Scientist: The target is the ribonuclease VapC from an unclassified Lentisphaerota, possibly just one domain of it: MGHVRPERTPGNTTRMMMLDTNFLIAVEQPGSDADLRLRSWLDDDRRIGVCSIVWTEYLCGPLSPVKISAADAMIRWKEPFVVSDAAIAARLFNASGRHRGTLTDCMIAAVAIRCSATLATLNVDDFRAFTAHGLKLA

The starting binder is an antibody Fv: VH: EVQLVESGGGLVQPGGSLRLSCAASGFHIEYHFLNWVRQAPGKGLEWVSYIIDFIDYIYYADSVKGRFTISRDNAKNSLYLQMNSLRAEDTAVYYCAREERITNYSDPFAHWGQGTLVTVSS VL: DIQLTQSPSSLSASVGDRVTITCQASQDIDYDLNWYQQKPGKAPKLLIYDADYLHTGVPSRFSGSGSGTDFTFTISSLQPEDIATYYCQQYRSPRSWTFGGGTKVEIK

Predicted structure:
């Protein structure tokens, strides 16, 4: 194990694709639209990441240790949800009507906004309102 | 503990073929990002190819695309490089290298084999 | 894609000297740069990752610094066992992972 180092925001993540949980699961089906889109982003030299909230949701699924390890290897970047994201997430939540059950989506969007990354999701409608606040959607 | 052992190098004529093997021990190759990296005699290091096991994604450097094929056998814990249509410029020591996830942003090549020499003689 | 230019290509120095090697990237790579040591006839060995973090077991006389496009590798007091070629390597982009041309370090 290397040195423990201070957390830092990557300096240039504008080419990074952050995956939502449903997208990451869908990638596992060969030939699916998600699979083909992910391959095109890898061909275009995009870095693939998730935020810690999405990683948590993925790990809660009925996954084998082999599947978890293979996914972990592919996802080069797991971005933590940090205190500065809380303010962004709260702003998104308040601006979109404080609907029950949307806080997790607000948190996911907040990390993507902070990183200037593009969010990939199968449920575009769940995130569409956040594009007015800086979220980029694939 | 972590070991990578390359084999299959040798002398081959231009246009010929060779198949390199990388036997891994101390870890399971399906859990890690494995790469081929080569070094021409007296020259620097050049990345060749890698494979992402999760979605079976493969990428090649332009210099070898269409001529080299990377593959793996998880049951034998081995990575392979099939080299066809070999050229003099493919002469190099070929290393198998494993990335190590150190941080959320850092995956350096922390584990290397000792390499296998391929000589393409005209 | 991303080119790395190392300077100098070779150098000779005395035991105890401070040795400095530079690596310049053709575009901003943030901190995504590693340094490797390769002794004659051996595989490369990771020394420094993320521009300035020392890998486990690497002597403290080795260090790195820089970000963006300009990076420096330093041996604070050159030892006889440091005869090697040193390479920088960027990992910003998997498709275009590149190594610098190397710097050969010799003892006078």
């Amino acid at each position: 194990m290397g040195h423990v180092r201070p957390e830092r925001t990557p300096g240039n993540t504008t080419r990074m694709m952050m995956l939502d949980t449903n997208f990451l699961i869908a990638v596992e089906q060969p030939g699916s639209d998600a699979d083909l889109r992910l391959r095109s982003w890898l061909d275009d030299d995009r870095r693939i990441g998730v935020c810690s909230i999405v990683w948590t949701e993925y790990l809660c699924g009925p996954l084998s240790p082999v599947k978890i390890s293979a996914a972990d290897a592919m996802i080069r970047w797991k971005e933590p949800f940090v205190v500065s994201d809380a303010a962004i997430a709260a702003r998104l939540f308040n601006a979109s009507g404080r609907h029950r059950g949307t806080l997790t989506d607000c948190m996911i969007a907040a990390v993507a906004i902070r990183c200037s990354a593009t969010l990939a999701t199968l449920n575009v409608d769940d995130f569409r309102a956040f594009t007015a606040h800086g979220l980029k959607l694939a | 503990e972590v070991q990578l052992v390359e084999s299959g190098g040798g002398l081959v004529q231009p246009g010929g073929s060779l198949r390199l093997s990388c036997a891994a021990s101390g870890f399971h190759i399906e859990y890690h990002f494995l790469n081929w990296v080569r070094q021409a005699p007296g020259k620097g290091l050049e990345w060749v190819s890698y494979i992402i096991d999760f979605i079976d994604y493969i990428y090649y450097a332009d210099s070898v695309k269409g001529r080299f094929t990377i593959s793996r056998d998880n049951a034998k814990n081995s990575l392979y490089l099939q080299m066809n249509s070999l050229r003099a410029e493919d002469t190099a020591v070929y290393y198998c290298a494993r990335e190590e996830r150190i941080t959320n942003y850092s995956d350096p090549f922390a584990h290397w084999g000792q390499g296998t020499l391929v000589t393409v003689s005209s | 894609d991303i080119q790395l230019t190392q300077s100098p290509s070779s150098l000779s120095a005395s035991v105890g000297d401070r040795v400095t090697i530079t690596c310049q990237a053709s575009q901003d790579i943030d901190y995504d740069l590693n340094w490797y040591q390769q002794k004659p006839g051996k595989a490369p060995k990771l020394l420094i990752y993320d521009a300035d973090y020392l890998h486990t077991g690497v002597p403290s006389r080795f260090s790195g610094s820089g970000s963006g496009t300009d990076f420096t590798f330093t041996i604070s007091s050159l030892q006889p066992e440091d005869i090697a070629t040193y390479y920088c390597q960027q990992y910003r982009s998997p498709r275009s992972w590149t190594f610098g041309g190397g710097t050969k370090v010799e003892i006078k």

How does it sit?

Colleague: All structures and binding changes here are computed predictions, unconfirmed by measurement. H: and L: mark the binder's heavy and light chains, target residues have no prefix, and numbering is sequential along each chain.

In CDR-H2, H:I52, H:F54 and H:I55 cover a helical patch including L38, L42, A70, A71 and M74. In CDR-H3, H:E99 and H:D107 form salt bridges with R76, while H:R101 hydrogen-bonds to the nearby target backbone. The light chain meets R5, R8, D45 and R47.

Scientist: L:Y53 rests against R5. What is the effect of L:Y53N on binding?

Colleague: Neutral, by prediction, so the starting design remains the parent, the best so far. Asparagine only grazes the target's H3 and R5, while L:Y31 picks up contact with R5, perhaps compensating.

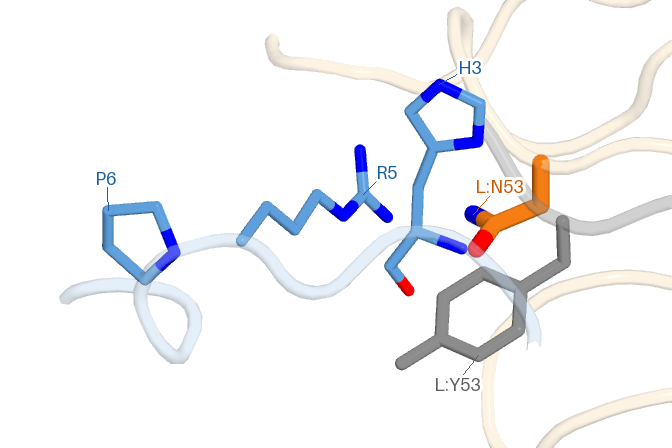
L:Y53N beside target H3, R5 and P6, with the old side chain gray, the new one orange and target residues blue. The close-ups each come from a single predicted structure, whose polar contacts are dashed; the text follows the consensus of the predictions, so the two can differ.

Scientist: Take H:H32W/H:F54W/H:Y105E. H:H32 grazes A73, H:F54 contacts E28, K67, A70, A71 and M74, and H:Y105 touches P10 and hydrogen-bonds to W77 and E79. Does the hold change?

Colleague: The predicted hold is greatly reduced, and the parent stays. The mutant cannot be placed reliably. Two tryptophans may crowd the interface, but no single substitution can be blamed.

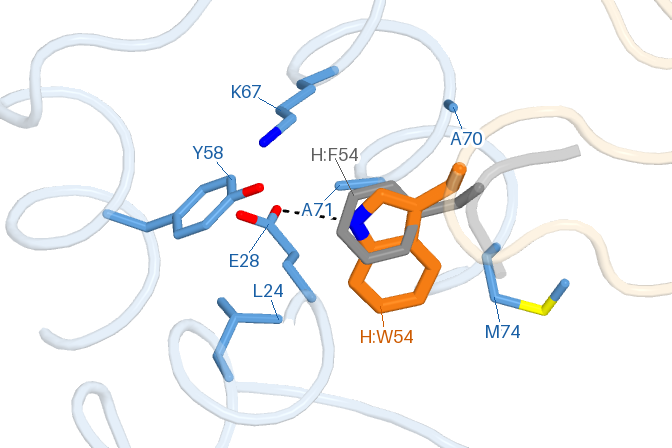
H:F54W among target residues including E28, A70, A71 and M74.

Scientist: H:D56 hardly reaches R39. How would you characterise the impact of H:D56N on the bound state?

Colleague: The modelled bound state is about as stable, so the parent stays. Asparagine is equally peripheral, suggesting that this charge matters little.

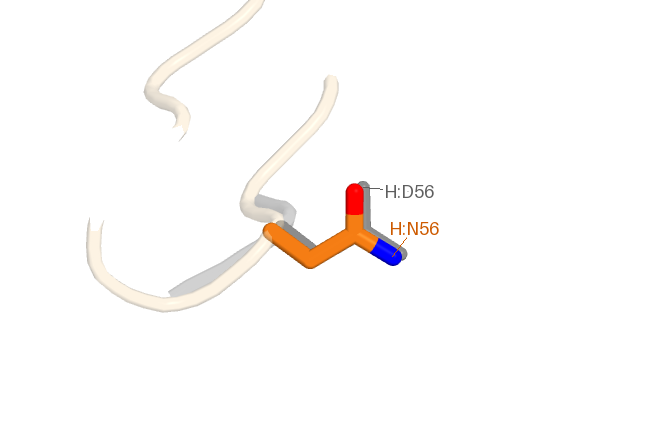
H:D56N, with no target residue close enough to draw.

Scientist: In H:D53P/H:F54L/H:Y57L, the original aspartate has no steady contact, the phenylalanine covers the helical patch, and the tyrosine touches L42 and hydrogen-bonds to D43. Is this a better or worse binder than the parent?

Colleague: It is predicted to bind better and becomes the parent. H:P53 settles against A70 and A73, H:L54 keeps the ring's partners except K67, and H:L57 lies against R39 and L42. H:Y59 takes over the hydrogen bonds to D43. The loop probably gains a better nonpolar fit, though the substitutions' contributions cannot be separated.

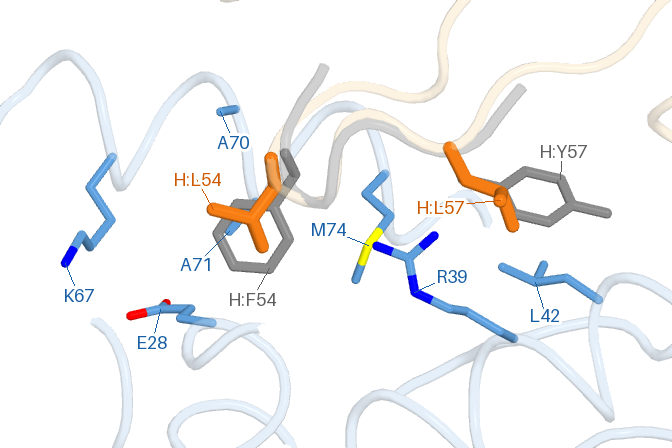
H:F54L/H:Y57L with target residues including E28, R39, L42, A70 and M74.

Scientist: Next is H:Y59K/H:N104Y/L:Y31E. H:Y59 bonds to D43, H:N104 bonds to the K78 backbone, and L:Y31 leans on R8. Should the mutant be considered an upgrade or a downgrade?

Colleague: A large predicted downgrade, so it is dropped. No trustworthy pose emerges, leaving no contacts to explain why.

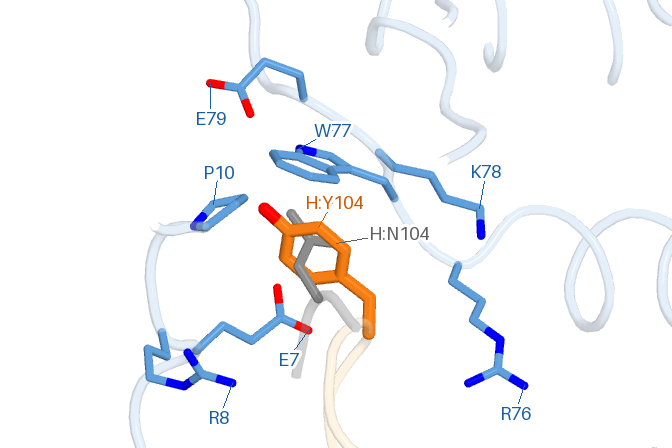
H:N104Y near target residues including R8, W77, K78 and E79.

Scientist: What is the effect of H:L54W/H:E99W/L:R95E? H:L54 sits on the helical patch, H:E99 pairs with R76, and L:R95 bonds to the backbone of L42 and D43.

Colleague: Strongly negative in the prediction, with an uncertain pose, so the parent stays. Added bulk, a lost partner for R76 and an acid near D43 could each contribute.

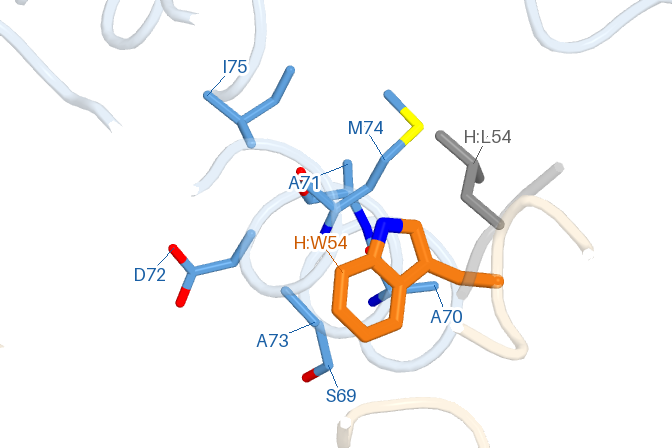
H:L54W, with the mutant laid onto the parent's pose, beside target residues S69 through I75.

Scientist: H:Y105 now rests on W77. Does H:Y105E alone alter how well the binder holds on?

Colleague: The predicted hold becomes firmer, making this the parent. Glutamate lies against R47, R76 and W77, and its backbone hydrogen-bonds to that of R76. An acid plausibly suits these arginines, outweighing lost light-chain contacts with R8 and G11. The same substitution appears in the earlier double-tryptophan mutant, so a poor combination can contain a useful change.

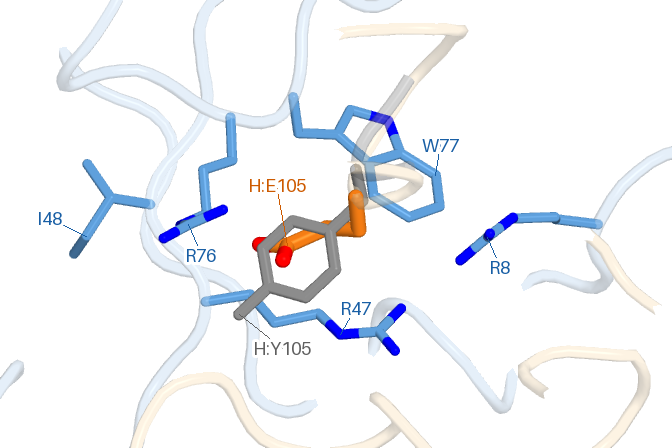
H:Y105E with target R8, R47, I48, R76 and W77.

Scientist: Consider H:F33T/H:R101G/H:D107G. H:F33 touches M74 and R76, H:R101 bonds to the backbone of D72, A73 and I75, and H:D107 pairs with R76. What happens to the bound state?

Colleague: It is greatly destabilised in the model, and the parent stays. The pose shifts, threonine only brushes A73, and neither glycine keeps a steady contact. Stripping three side chains from around R76 probably dismantles an anchor.

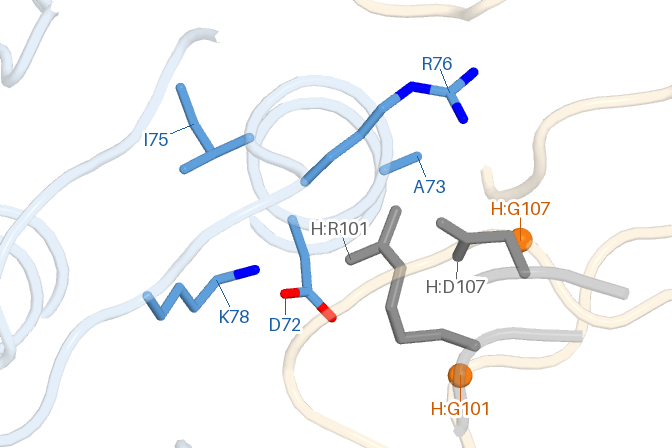
H:R101G/H:D107G with target D72, A73, I75, R76 and K78.

Scientist: H:Y59 touches L42 and hydrogen-bonds to both the backbone and side chain of D43. Is the binder better or worse after H:Y59L?

Colleague: It is predicted to bind far worse, so tyrosine stays. Leucine still touches L42 but has no hydroxyl for D43, a likely cause. Contacts elsewhere also go, including the salt bridge from L:D32 to R47.

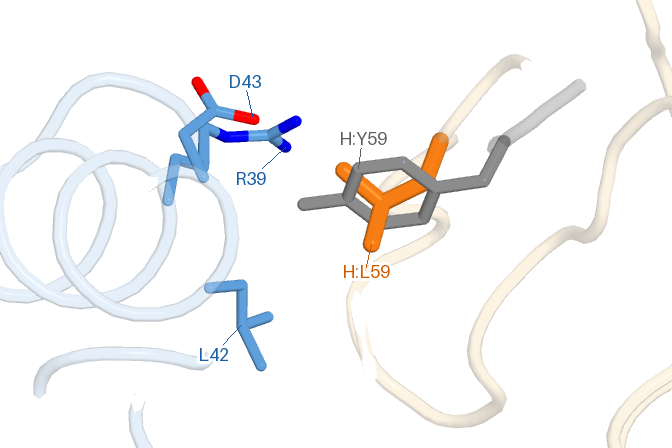
H:Y59L with target R39, L42 and D43.

Scientist: L:D52 forms a salt bridge with R5. Is L:D52N an upgrade or a downgrade?

Colleague: Essentially a lateral move by prediction, and it is not kept. Asparagine has no steady contact, while H:I102, H:T103 and L:Y49 gain contact with the target's H3. That bridge seems dispensable.

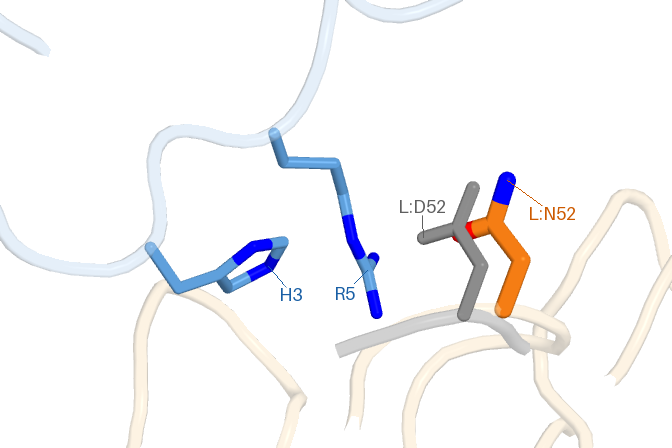
L:D52N with target H3 and R5.

Scientist: H:I55 nestles against L38 and M74, and its backbone bonds to R39. What is the effect of H:I55W?

Colleague: Strongly negative, as computed, so isoleucine stays. No dependable pose is found. The large indole may not fit between these helical residues.

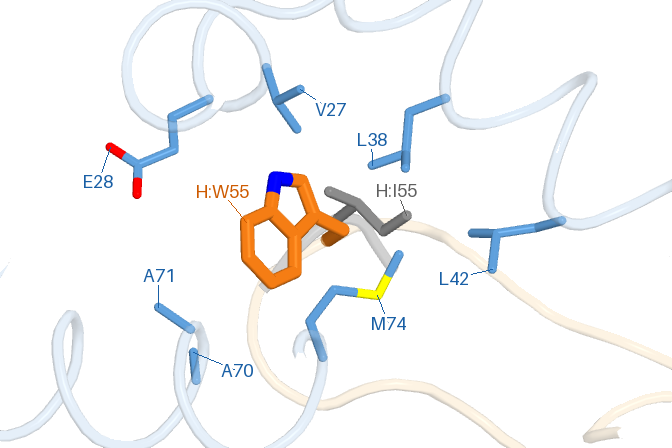
H:I55W among target residues including V27, L38, L42 and M74.

Scientist: H:Y31 lies against V66 and S69. Does H:Y31E change the hold?

Colleague: The hold is expected to become firmer, and this mutant becomes the parent. Glutamate keeps both partners, while H:E30 gains contact with V66 and H:F33 with A73. The loop may settle more closely, though glutamate's own contacts do not explain the gain.

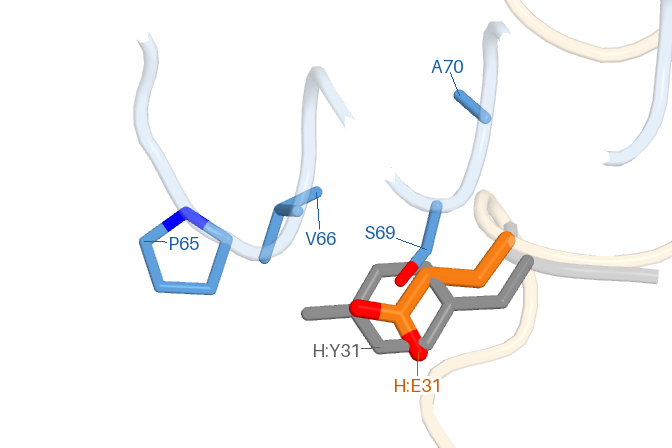
H:Y31E with target P65, V66, S69 and A70.

Scientist: H:L54 currently reaches E28, K67, A70, A71 and M74. How would you characterise the impact of H:L54V?

Colleague: The predicted bound state is greatly destabilised, so leucine stays. Valine retains only A70 and M74. Although also nonpolar, it is probably too short to span the patch.

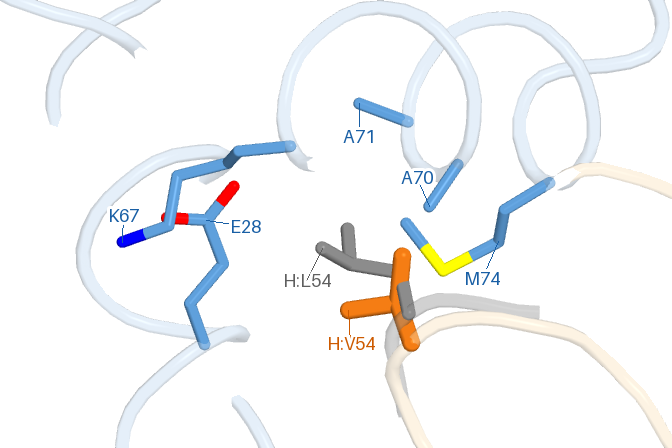
H:L54V with target E28, K67, A70, A71 and M74.

Scientist: H:I55Q replaces the isoleucine on L38 and M74 with glutamine. Does this bind better or worse than the parent?

Colleague: Far worse by prediction, with no reliable placement, and it is dropped. Taken with the tryptophan result, this suggests the site needs a side chain both nonpolar and moderate in size.

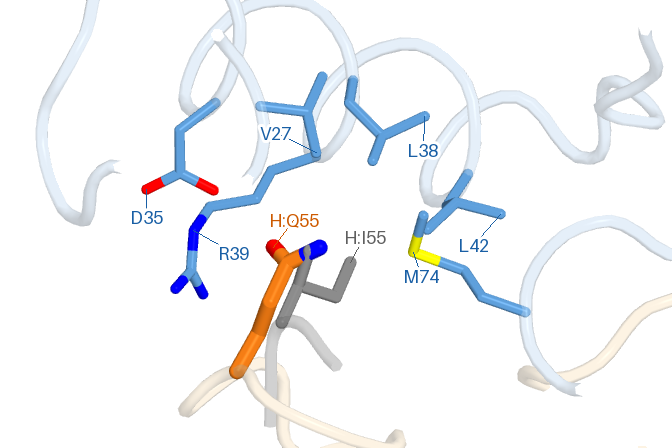
H:I55Q near target residues including L38, R39, L42 and M74.

Scientist: Now H:E105Y/L:Y91D/L:W97T. H:E105 contacts R76 and W77 and, in this parent, forms a salt bridge with R47. L:Y91 has no steady contact, and L:W97 skims R76. Upgrade or downgrade?

Colleague: A predicted lateral move, so the parent stays. Tyrosine meets P10 and W77 and hydrogen-bonds to E79, while neither new light-chain residue engages steadily. Because glutamate earlier outperforms tyrosine, the accompanying substitutions or a gained bridge from H:R101 to D72 may compensate, but the contacts do not settle it.

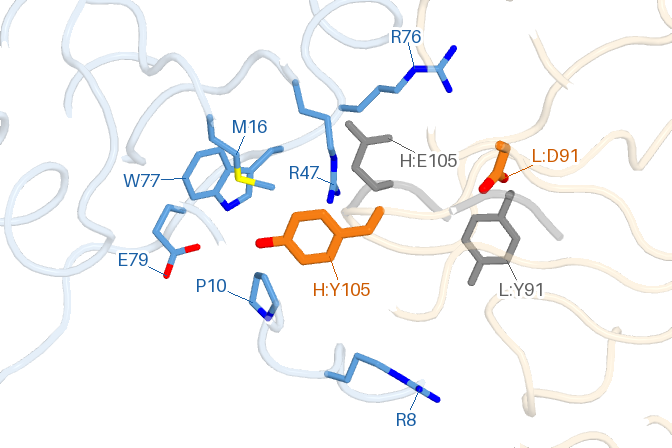
H:E105Y/L:Y91D with target residues including P10, R47, R76, W77 and E79.

Scientist: For H:P53L/L:D32G/L:R92K, the proline rests on A70 and A73, the aspartate now pairs with R8, and the arginine's backbone bonds to R47. What is the effect?

Colleague: Strongly negative in the model, so the parent stays. Leucine and glycine make no steady contact, and lysine scarcely reaches R47. H:L54 also loses K67 and H:I55 loses L38, hinting at a disturbed CDR-H2, though any of the three substitutions could be responsible.

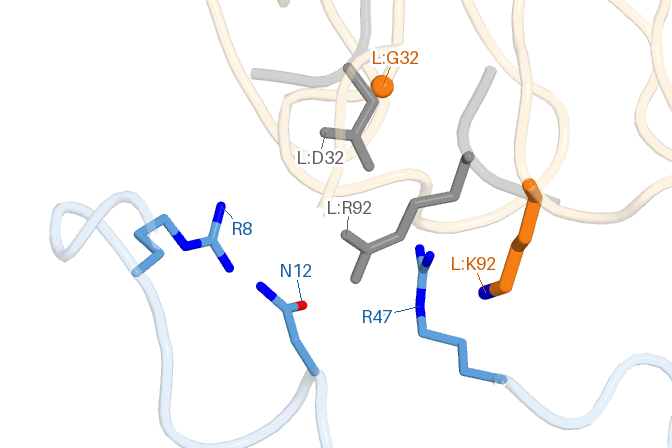
L:R92K/L:D32G with target R8, N12 and R47.

Scientist: Which design is best overall?

Colleague: The one carrying H:Y31E/H:D53P/H:F54L/H:Y57L/H:Y105E. It is predicted to bind far better than the start, with a confidently modelled interface. Its sequence is: VH: EVQLVESGGGLVQPGGSLRLSCAASGFHIEEHFLNWVRQAPGKGLEWVSYIIPLIDLIYYADSVKGRFTISRDNAKNSLYLQMNSLRAEDTAVYYCAREERITNESDPFAHWGQGTLVTVSS VL: DIQLTQSPSSLSASVGDRVTITCQASQDIDYDLNWYQQKPGKAPKLLIYDADYLHTGVPSRFSGSGSGTDFTFTISSLQPEDIATYYCQQYRSPRSWTFGGGTKVEIK

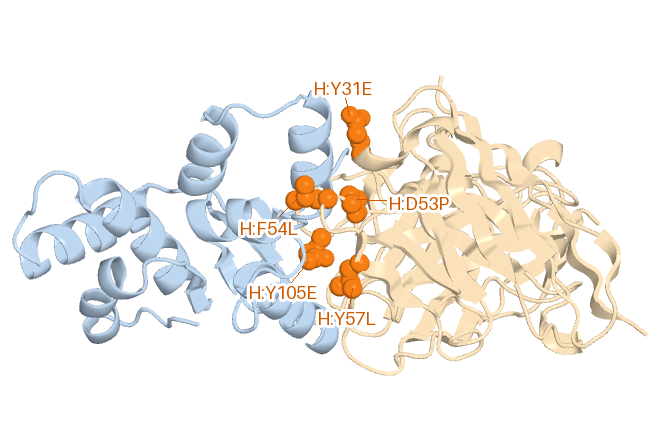
The whole final complex, with the target pale blue, the binder pale orange and side chains that differ from the start as orange spheres.

Scientist: What does this target want from a binder?

Colleague: The predictions favor a closely fitted nonpolar CDR-H2 over L38, L42, A70, A73 and M74. H:P53, H:L54 and H:L57 help as a group. Position H:54 prefers leucine's reach to valine's, and H:55 prefers isoleucine to a bulky or polar replacement. At the patch's edge, H:Y59 supplies a hydroxyl for D43.

They also favor acids facing the arginines: H:E99 and H:D107 at R76, and H:E105 at R47. H:F33 and H:R101 complete the surroundings of R76, although among these positions only H:105 is varied alone. Glutamate is also preferred to tyrosine at H:31, beside V66 and S69.

H:56, L:52 and L:53 each tolerate asparagine. What the predictions advise against is shortening H:L54, putting tryptophan or glutamine at H:55, trading H:Y59 for a purely nonpolar side chain, and removing several of R76's partners at once.